# Editing a minibinder against a putative amino acid transport protein

The target was the periplasmic component of a putative ABC-type amino acid transport protein from the Rhizobium/Agrobacterium group.

Target sequence: MKIAVPLLASLCLTAGAHAQQPIVFSTESYPPFSYQEPGGSYRGVGIDQVEIIMRDVGTPYTLEIMPWARAIAVAETQPMHCVFAAARTPEREPRFKWVVPLFIDRSILVRHAGSKVAAATLDEAKQYTTGTHRADYTEGLLKSFGFPKIDLSADVDTTLRKLLQDRIDMMPMSEGVYQKLKADGTPIEKVMLFSEQHLGIACNLDVPDELIVRMQAGLDRIIKDGVQNAILKRYGIDELQ

Starting binder sequence: EEYEFNEDMTIEELAKLQVKLLKLRKKGINPEQYEKFQDFMFENFGDEIENEVNELVFKYLKED

Co-folded model of the target and the binder:
């Protein structure tokens, strides 16, 4: 005679209905979009939006800052993982489920102030060494346009330090970040517009569509209510509209 | 000018080589070698070691 497992114990296990895998969010360090403060708290334009959206959704989640190449790789390959502040490019479109837009990234090519770098077209820009960080959408764009001299780093901060030490001639940079760095005294100058992309949350294909729809509804609400623009303004970034 | 590199090199050796390759690239001499070295660094050591090497390179270029 099998000893019956108490029906009450089975009901207790099923009563933990939200013992489901939490959504794991990741992104890169790219102030003021996402960064870690002394003491460990995460802050930024992307962080603040995801936290508001997920409070409305009510699903358990975690957030982690890591190198971009790792963040996008785990979101593509690991169940219940999402990366945010990802450009929704045609190449990436079928690889993820999307919640858009967190913001519009106007990316410009910048130079070290006082350098002789000059280009009015991307074809003219090809003669220079251009640095970016791995798996950023600008890496793919530089390669697809045929830039022969690409310098790769793990993150945007290292790329900027290379620029300021004349190890590279140019780098793509968010125009909002450029304006803030320049106002803070960083010796950089704009060369030309490079690209414009809508950035969002890119989730693994096995994240349930119901969760994607609820996240999108949360994002749409903070856009409609002006909360997104208030967040952008808090961090000194131009409003989306 | 071609330089050999392998995964047994120390962080200091890698940084000194990177300085040499950067100087050659600035002169337009064999710039593809620098790109191959970057790929080698990432593929064999990952971001953490690459960043340590970069810190030494930042120091060496500042000193000269």
């Amino acid at each position: 005679m099998k000893i019956a497992v108490p029906l009450l114990a089975s009901l207790c296990l099923t009563a933990g209905a939200h013992a489901q895998q939490p959504i794991v969010f990741s992104t890169e360090s790219y102030p003021p979009f996402s960064y870690q403060e002394p003491g460990g708290s995460y802050r930024g334009v992307g962080i603040d939006q995801v936290e508001i959206i997920m409070r409305d959704v009510g699903t358990p989640y975690t957030l982690e800052i890591m190198p971009w190449a790792r963040a996008i790789a785990v979101a593509e390959t690991q169940p219940m993982h999402c990366v945010f502040a990802a450009a929704r490019t045609p190449e990436r479109e079928p690889r993820f489920k999307w919640v858009v837009p967190l913001f519009i990234d106007r990316s410009i090519l910048v130079r070290h102030a006082g350098s002789k770098v000059a280009a009015a077209t991307l074809d003219e820009a090809k003669q220079y060494t251009t640095g970016t960080h791995r798996a950023d959408y600008t890496e793919g764009l530089l390669k697809s346009f045929g830039f022969p001299k690409i310098d790769l780093s793990a993150d945007v901060d290292t790329t900027l330090r290379k620029l300021l030490q004349d190890r590279i001639d140019m780098m793509p940079m968010s125009e909002g970040v450029y304006q803030k760095l320049k106002a803070d005294g960083t010796p950089i100058e704009k060369v030309m517009l490079f690209s414009e992309q809508h950035l969002g949350i890119a989730c693994n294909l096995d994240v349930p569509d119901e969760l994607i729809v609820r996240m999108q509804a949360g994002l749409d609400r903070i856009i409609k209510d002006g909360v997104q623009n208030a967040i952008l303004k808090r961090y000194g970034i131009d409003e989306l509209q | 000018e071609e330089y050999e590199f392998n995964e047994d090199m120390t962080i200091e050796e890698l940084a000194k080589l990177q300085v040499k390759l950067l100087k050659l690239r600035k002169k337009g001499i064999n710039p593809e070698q620098y790109e191959k070295f970057q790929d080698f660094m990432f593929e064999n050591f990952g971001d953490e070691i690459e960043n340590e090497v970069n810190e030494l390179v930042f120091k060496y270029l500042k000193e000269d």

All structures and outcomes were computed, and none was measured in an experiment.

## Asparagine 54 to leucine

The first edit considered, asparagine 54 to leucine in the binder's third helix, was predicted to worsen binding. Asn54 had hydrogen-bonded to target Arg167, which leucine's side chain cannot do. The variant could not be placed reliably, and the starting design remained the running best.

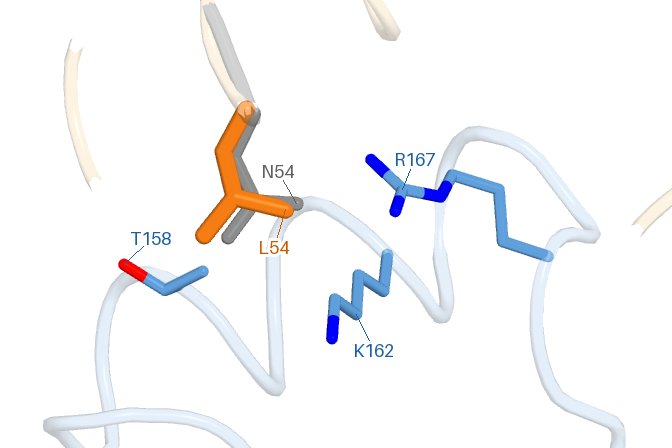
Asparagine 54 (gray) to leucine (orange), overlaid on the earlier pose, with target Thr158, Lys162 and Arg167 (blue). Throughout, dashed lines are the polar contacts of just the one model drawn; only those that persist from model to model count as bonds in the text.

## Asparagine 54 to glutamate

Once asparagine 54 was changed to glutamate, the binder was predicted to bind more tightly. The hydrogen bond gave way to salt bridges with target Lys162 and Arg167, suggesting that negative charge suited this basic patch. Glu54 entered the running best.

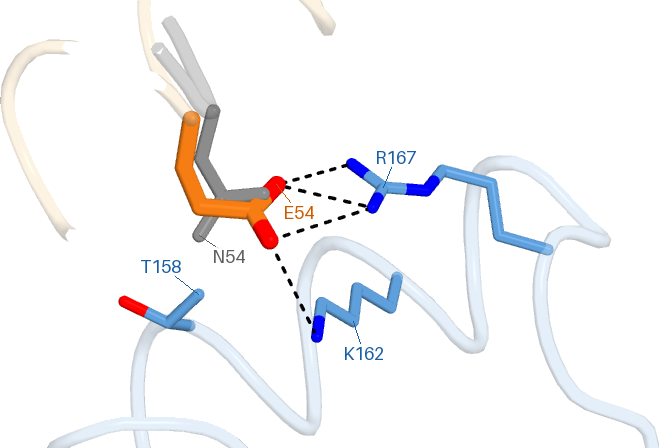
Asparagine 54 to glutamate, with target Thr158, Lys162 and Arg167.

## Phenylalanine 58 to leucine

The short version for phenylalanine 58 to leucine: predicted binding was far worse. In helix 3, Phe58 had rested against target Thr158, Arg161, Lys162 and Gln165, a surface leucine probably covered less well. No dependable pose emerged, and Phe58 stayed.

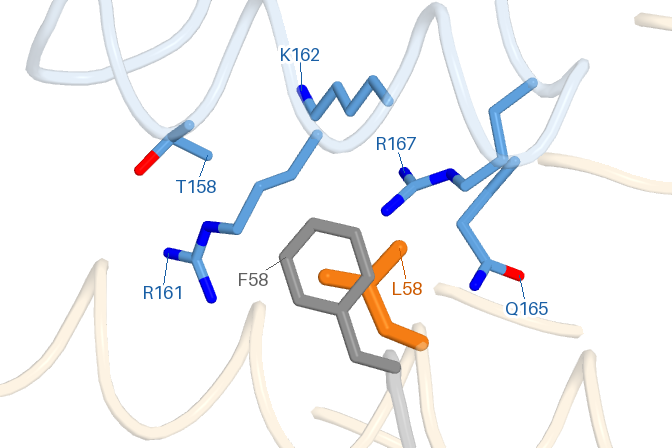
Phenylalanine 58 to leucine, with target Thr158, Arg161, Lys162 and Gln165.

## Leucine 22 to tyrosine and glutamate 55 to aspartate

Given leucine 22 to tyrosine and glutamate 55 to aspartate, the binder was expected to bind better. In helix 1, Leu22 had only grazed target Arg167, whereas Tyr22 lay against it, as aromatic rings often do with arginine. In helix 3, the shorter Asp55 preserved the salt bridge to target Arg161. Both edits joined the running best, their separate contributions unknown.

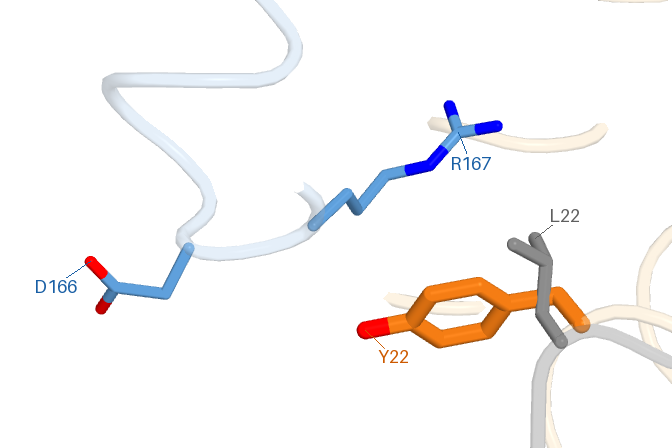
Leucine 22 to tyrosine, with target Asp166 and Arg167.

## Glutamate 54 to serine and phenylalanine 58 to glutamine

Glutamate 54 to serine and phenylalanine 58 to glutamine were evaluated together, and the prediction was strongly unfavorable. They removed both the charge that met target Lys162 and Arg167 and the ring that covered target Arg161, Lys162 and Gln165. The variant had no trustworthy placement and was dropped.

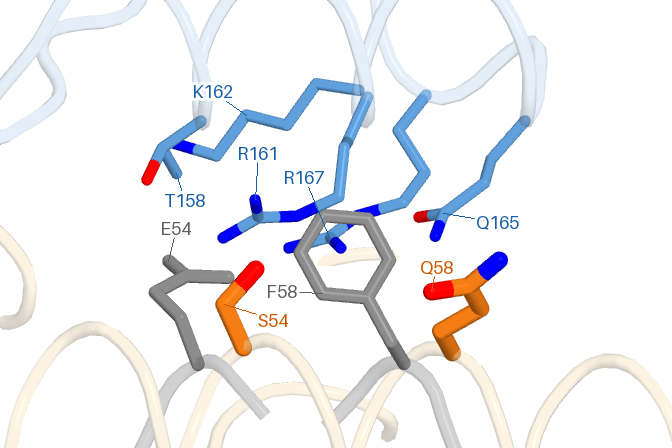
Glutamate 54 to serine and phenylalanine 58 to glutamine, with target Arg161, Lys162, Gln165 and Arg167.

## Tyrosine 22 to phenylalanine and aspartate 55 to leucine

Next came tyrosine 22 to phenylalanine with aspartate 55 to leucine, which greatly worsened predicted binding. Phe22 still lay against target Arg167, but Leu55 could not form the salt bridge to target Arg161. Binder Gln38 also lost hydrogen bonds to target Arg134, Asp151 and Leu152. The missing charge was a plausible cause, though untested alone. Neither edit was kept.

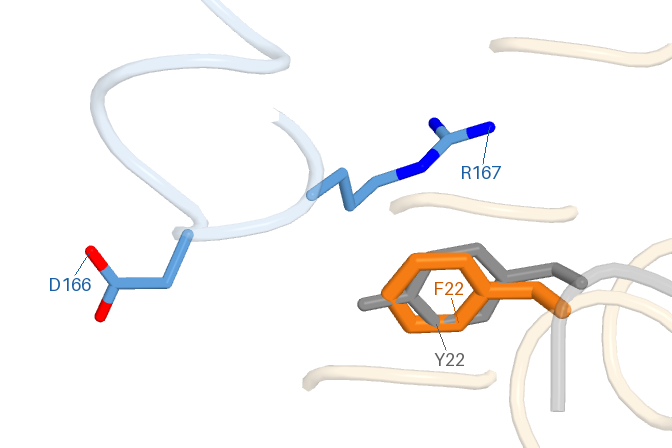
Tyrosine 22 to phenylalanine, with target Asp166 and Arg167.

## Phenylalanine 58 to threonine

Once phenylalanine 58 became threonine, the modelled binder held the target far more loosely. Thr58 touched target Gln165 but no longer reached Arg161 or Lys162, apparently being too small to replace the ring. Phe58 was retained.

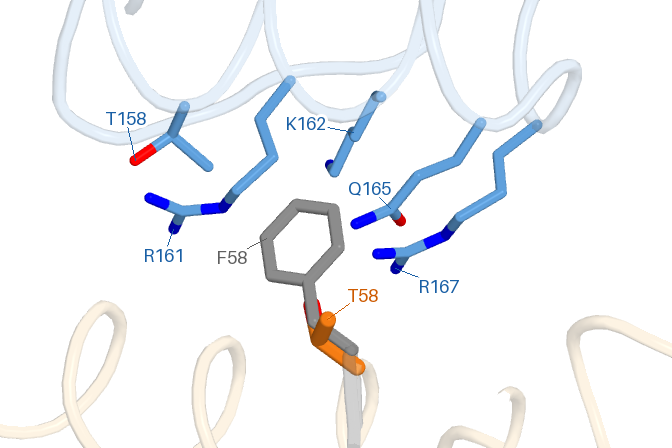
Phenylalanine 58 to threonine, with target Arg161, Lys162 and Gln165.

## Glutamate 54 to aspartate

In short, glutamate 54 to aspartate gave much worse predicted binding. The charge was unchanged, so aspartate may have lacked the reach to bridge target Lys162 and Arg167, although the pose was too uncertain to show this. Glu54 stayed.

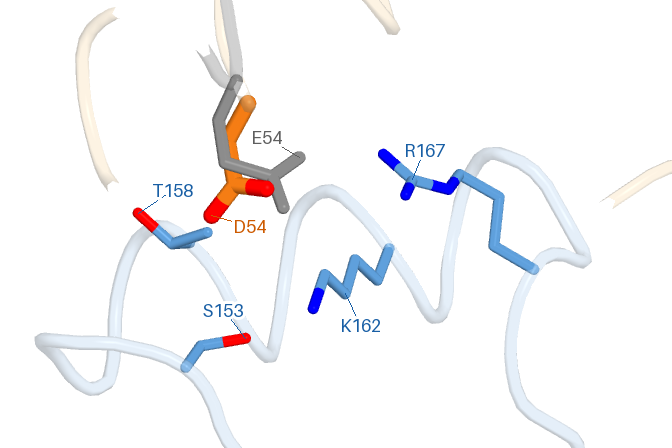
Glutamate 54 to aspartate, with target Ser153, Thr158, Lys162 and Arg167.

## Phenylalanine 42 to glutamate

Given phenylalanine 42 to glutamate, the binder was expected to bind far worse. In helix 2, Phe42 had nestled against target Ala69 and Arg134. Glu42 touched only the arginine, without forming a salt bridge, and binder Gln38 lost its hydrogen bonds to the target. The ring seemed more useful here than a complementary charge, and it was kept.

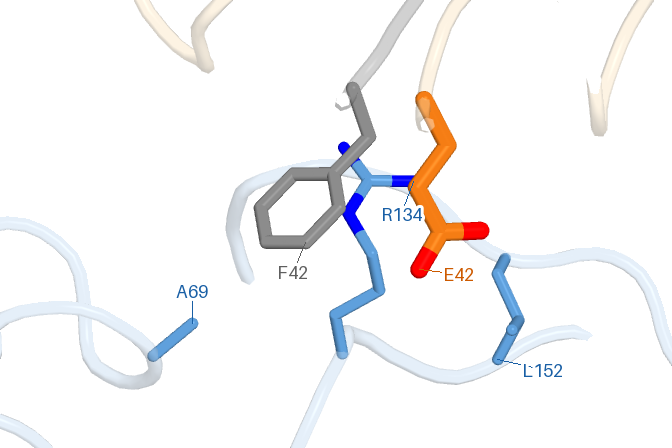
Phenylalanine 42 to glutamate, with target Ala69, Arg134 and Leu152.

## Aspartate 47 to lysine

Aspartate 47 to lysine was evaluated, and the computed call was strongly unfavorable. In helix 3, Asp47 had contacted target Pro67 and formed a salt bridge with target Arg70. Lys47 paired with target Asp155 instead, while binder Asn51 lost its hydrogen bond to that residue. The new bridge apparently did not repay these losses, and the edit was discarded.

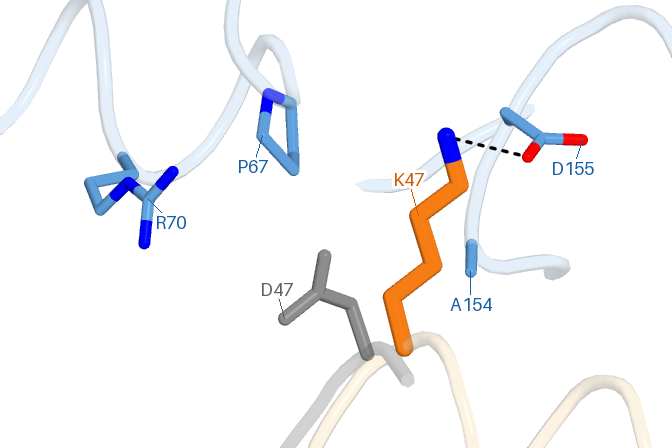
Aspartate 47 to lysine, with target Pro67, Arg70, Ala154 and Asp155.

## Phenylalanine 58 to tryptophan

The next edit considered, phenylalanine 58 to tryptophan, sharply weakened predicted binding. Trp58 kept contact with target Arg161 and Gln165 but not Lys162, and binder Asp39 and Asp47 lost their salt bridges to target Arg134 and Arg70, respectively. The larger ring may have shifted the binder. Phe58 stayed.

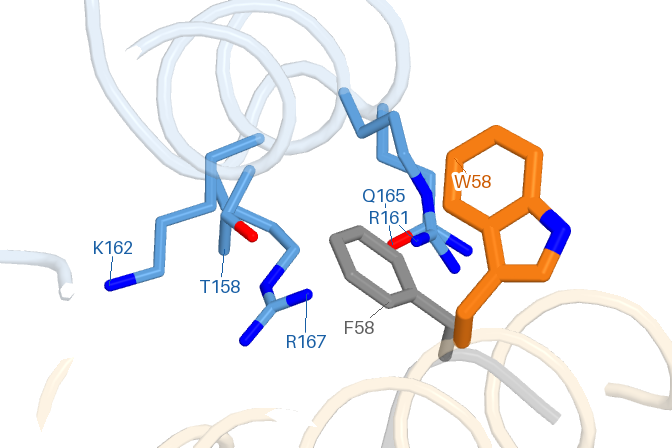
Phenylalanine 58 to tryptophan, with target Arg161, Lys162 and Gln165.

## Phenylalanine 42 to alanine and leucine 61 to threonine

Once phenylalanine 42 to alanine and leucine 61 to threonine were in place, predicted binding was much looser. Ala42 lost target Ala69 and scarcely reached Arg134. In helix 3, Thr61 exchanged leucine's contact with target Arg167 for a hydrogen bond to target Gln165. Binder Gln38 again lost its hydrogen bonds. Reduced packing at either position could have been responsible, and both edits were dropped.

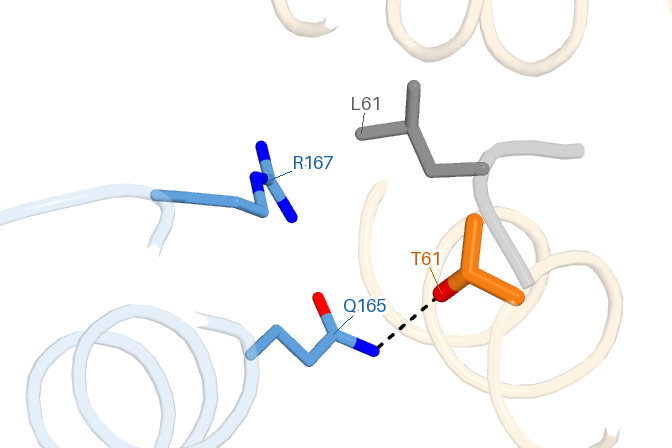
Leucine 61 to threonine, with target Gln165 and Arg167.

## Glutamate 54 to phenylalanine

The short version for glutamate 54 to phenylalanine: far worse computed binding. No reliable pose was found, but an uncharged ring could not have maintained the salt bridges to target Lys162 and Arg167. The running best was unchanged.

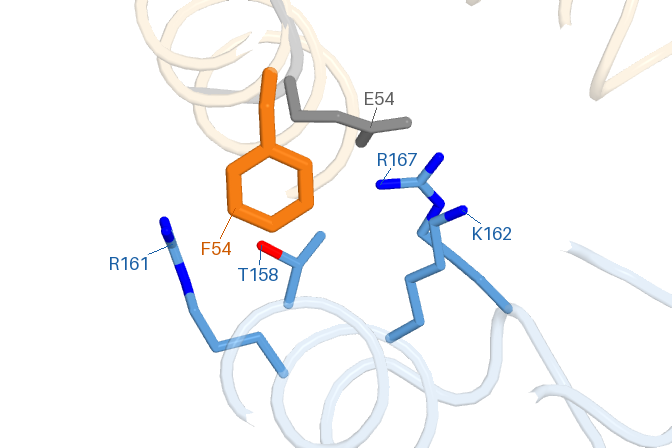
Glutamate 54 to phenylalanine, overlaid on the earlier pose, with target Thr158, Arg161, Lys162 and Arg167.

## Glutamine 18 to tyrosine

Given glutamine 18 to tyrosine, the binder was expected to bind better. In helix 1, Gln18 had merely brushed target Arg167. Tyr18 hydrogen-bonded to target Lys162, probably helped by its longer, more rigid side chain, and binder Phe58 gained contact with target Arg167. Tyr18 joined the running best.

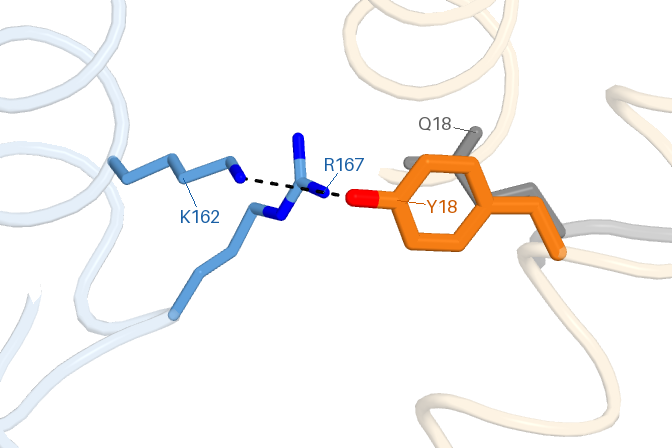
Glutamine 18 to tyrosine, with target Lys162 and Arg167.

## Arginine 25 to methionine

Arginine 25 to methionine was evaluated, and the prediction was unfavorable. From helix 1, Arg25 had formed a salt bridge with target Asp151 and a hydrogen bond to the backbone of target Arg167. Met25 settled against target Thr129 and Lys149 instead, which seemingly did not make up for those polar interactions. Arg25 stayed.

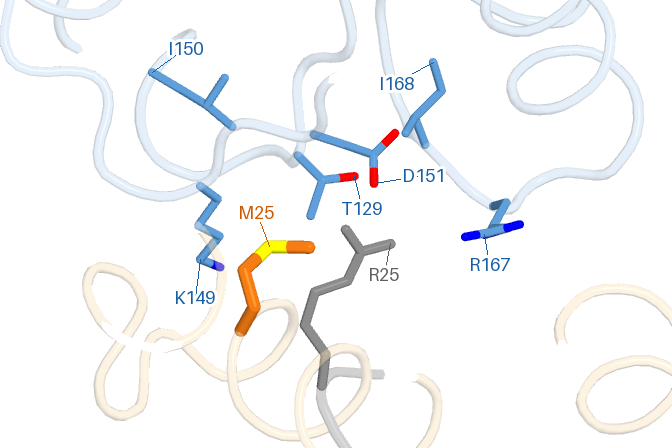
Arginine 25 to methionine, with target Thr129, Lys149, Asp151 and Arg167.

## Phenylalanine 42 to methionine and leucine 61 to arginine

Phenylalanine 42 to methionine and leucine 61 to arginine, considered together, greatly worsened modelled binding. Met42 kept target Arg134 but lost Ala69, while Arg61 contacted target Gln165 in place of Arg167. Losing the ring or adding positive charge near a basic patch might each have hurt. Neither edit was carried forward.

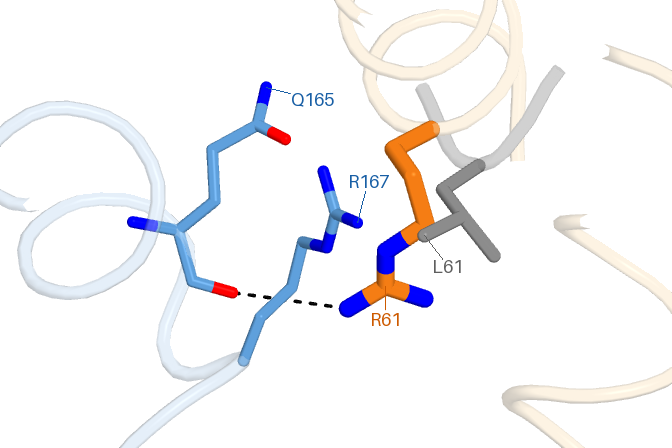
Leucine 61 to arginine, with target Gln165 and Arg167.

## Isoleucine 29 to lysine

Once isoleucine 29 became lysine, the binder was predicted to bind far more loosely. Neither residue at this loop position touched the target consistently. Binder Gln38 lost its packing against target Leu152, but the contacts did not explain so large a change. Ile29 was retained.

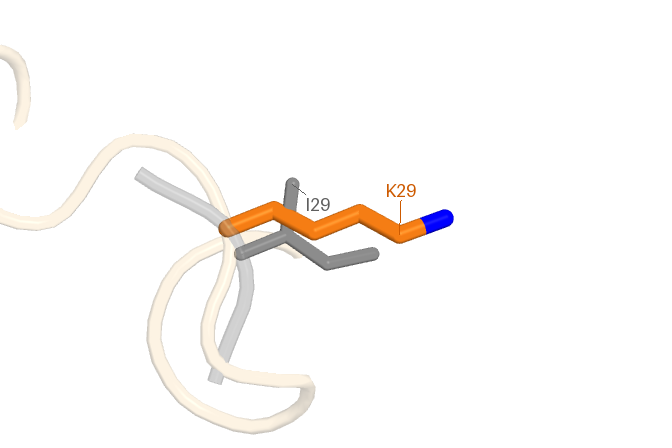
Isoleucine 29 to lysine, with no target residue near enough to draw.

## Aspartate 47 to glutamine

In short, aspartate 47 to glutamine gave much worse predicted binding. Gln47 touched target Pro67 and Ala154 and hydrogen-bonded to target Asp155, but lacked the salt bridge to target Arg70. As with lysine, losing the negative charge appeared costly, and Asp47 stayed.

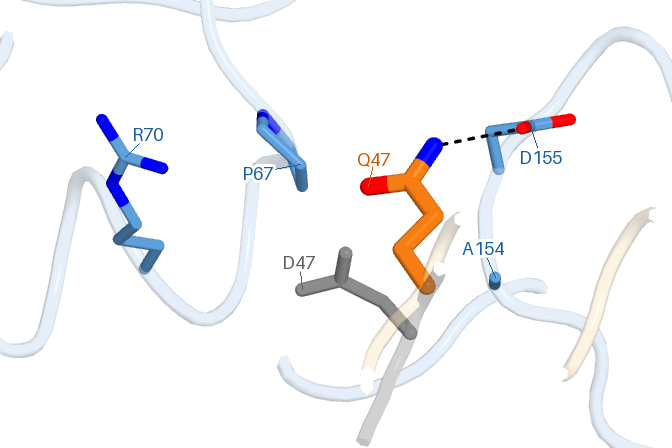
Aspartate 47 to glutamine, with target Pro67, Arg70, Ala154 and Asp155.

## The final design and what the predictions favored

The overall best combined glutamine 18 to tyrosine, leucine 22 to tyrosine, asparagine 54 to glutamate and glutamate 55 to aspartate. It was predicted to bind far better than the start, with a confidently modelled interface.

Final sequence: EEYEFNEDMTIEELAKLYVKLYKLRKKGINPEQYEKFQDFMFENFGDEIENEVEDLVFKYLKED

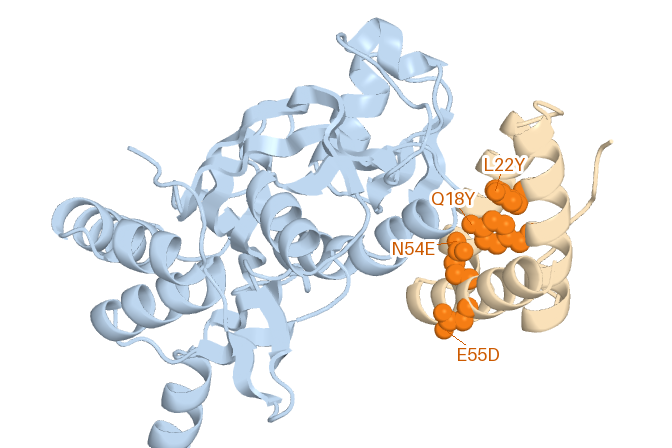
The final complex, with the target pale blue, the binder pale orange and the changed side chains as orange spheres.

The predictions favored acidic and aromatic binder side chains against a largely basic target surface. On helix 3, Glu54 bridged target Lys162 and Arg167, Asp55 met target Arg161, and Asp47 met target Arg70. Phe58 covered the target helix around Arg161 and outperformed leucine, threonine and tryptophan.

On helix 1, the favored residues were Tyr18 for a hydrogen bond to target Lys162, Arg25 for a salt bridge to target Asp151, and possibly a ring at position 22 against target Arg167. On helix 2, Phe42 spanned target Ala69 and Arg134, while Gln38 supplied hydrogen bonds that several poorer variants lost.

The predictions argued against shortening or neutralizing binder Glu54, removing the charge of Arg25 or Asp47, replacing Phe42 or Phe58, and putting lysine at position 29. Leucine at binder position 55 and polar residues at 61 also looked unpromising, though they were tried only alongside other edits.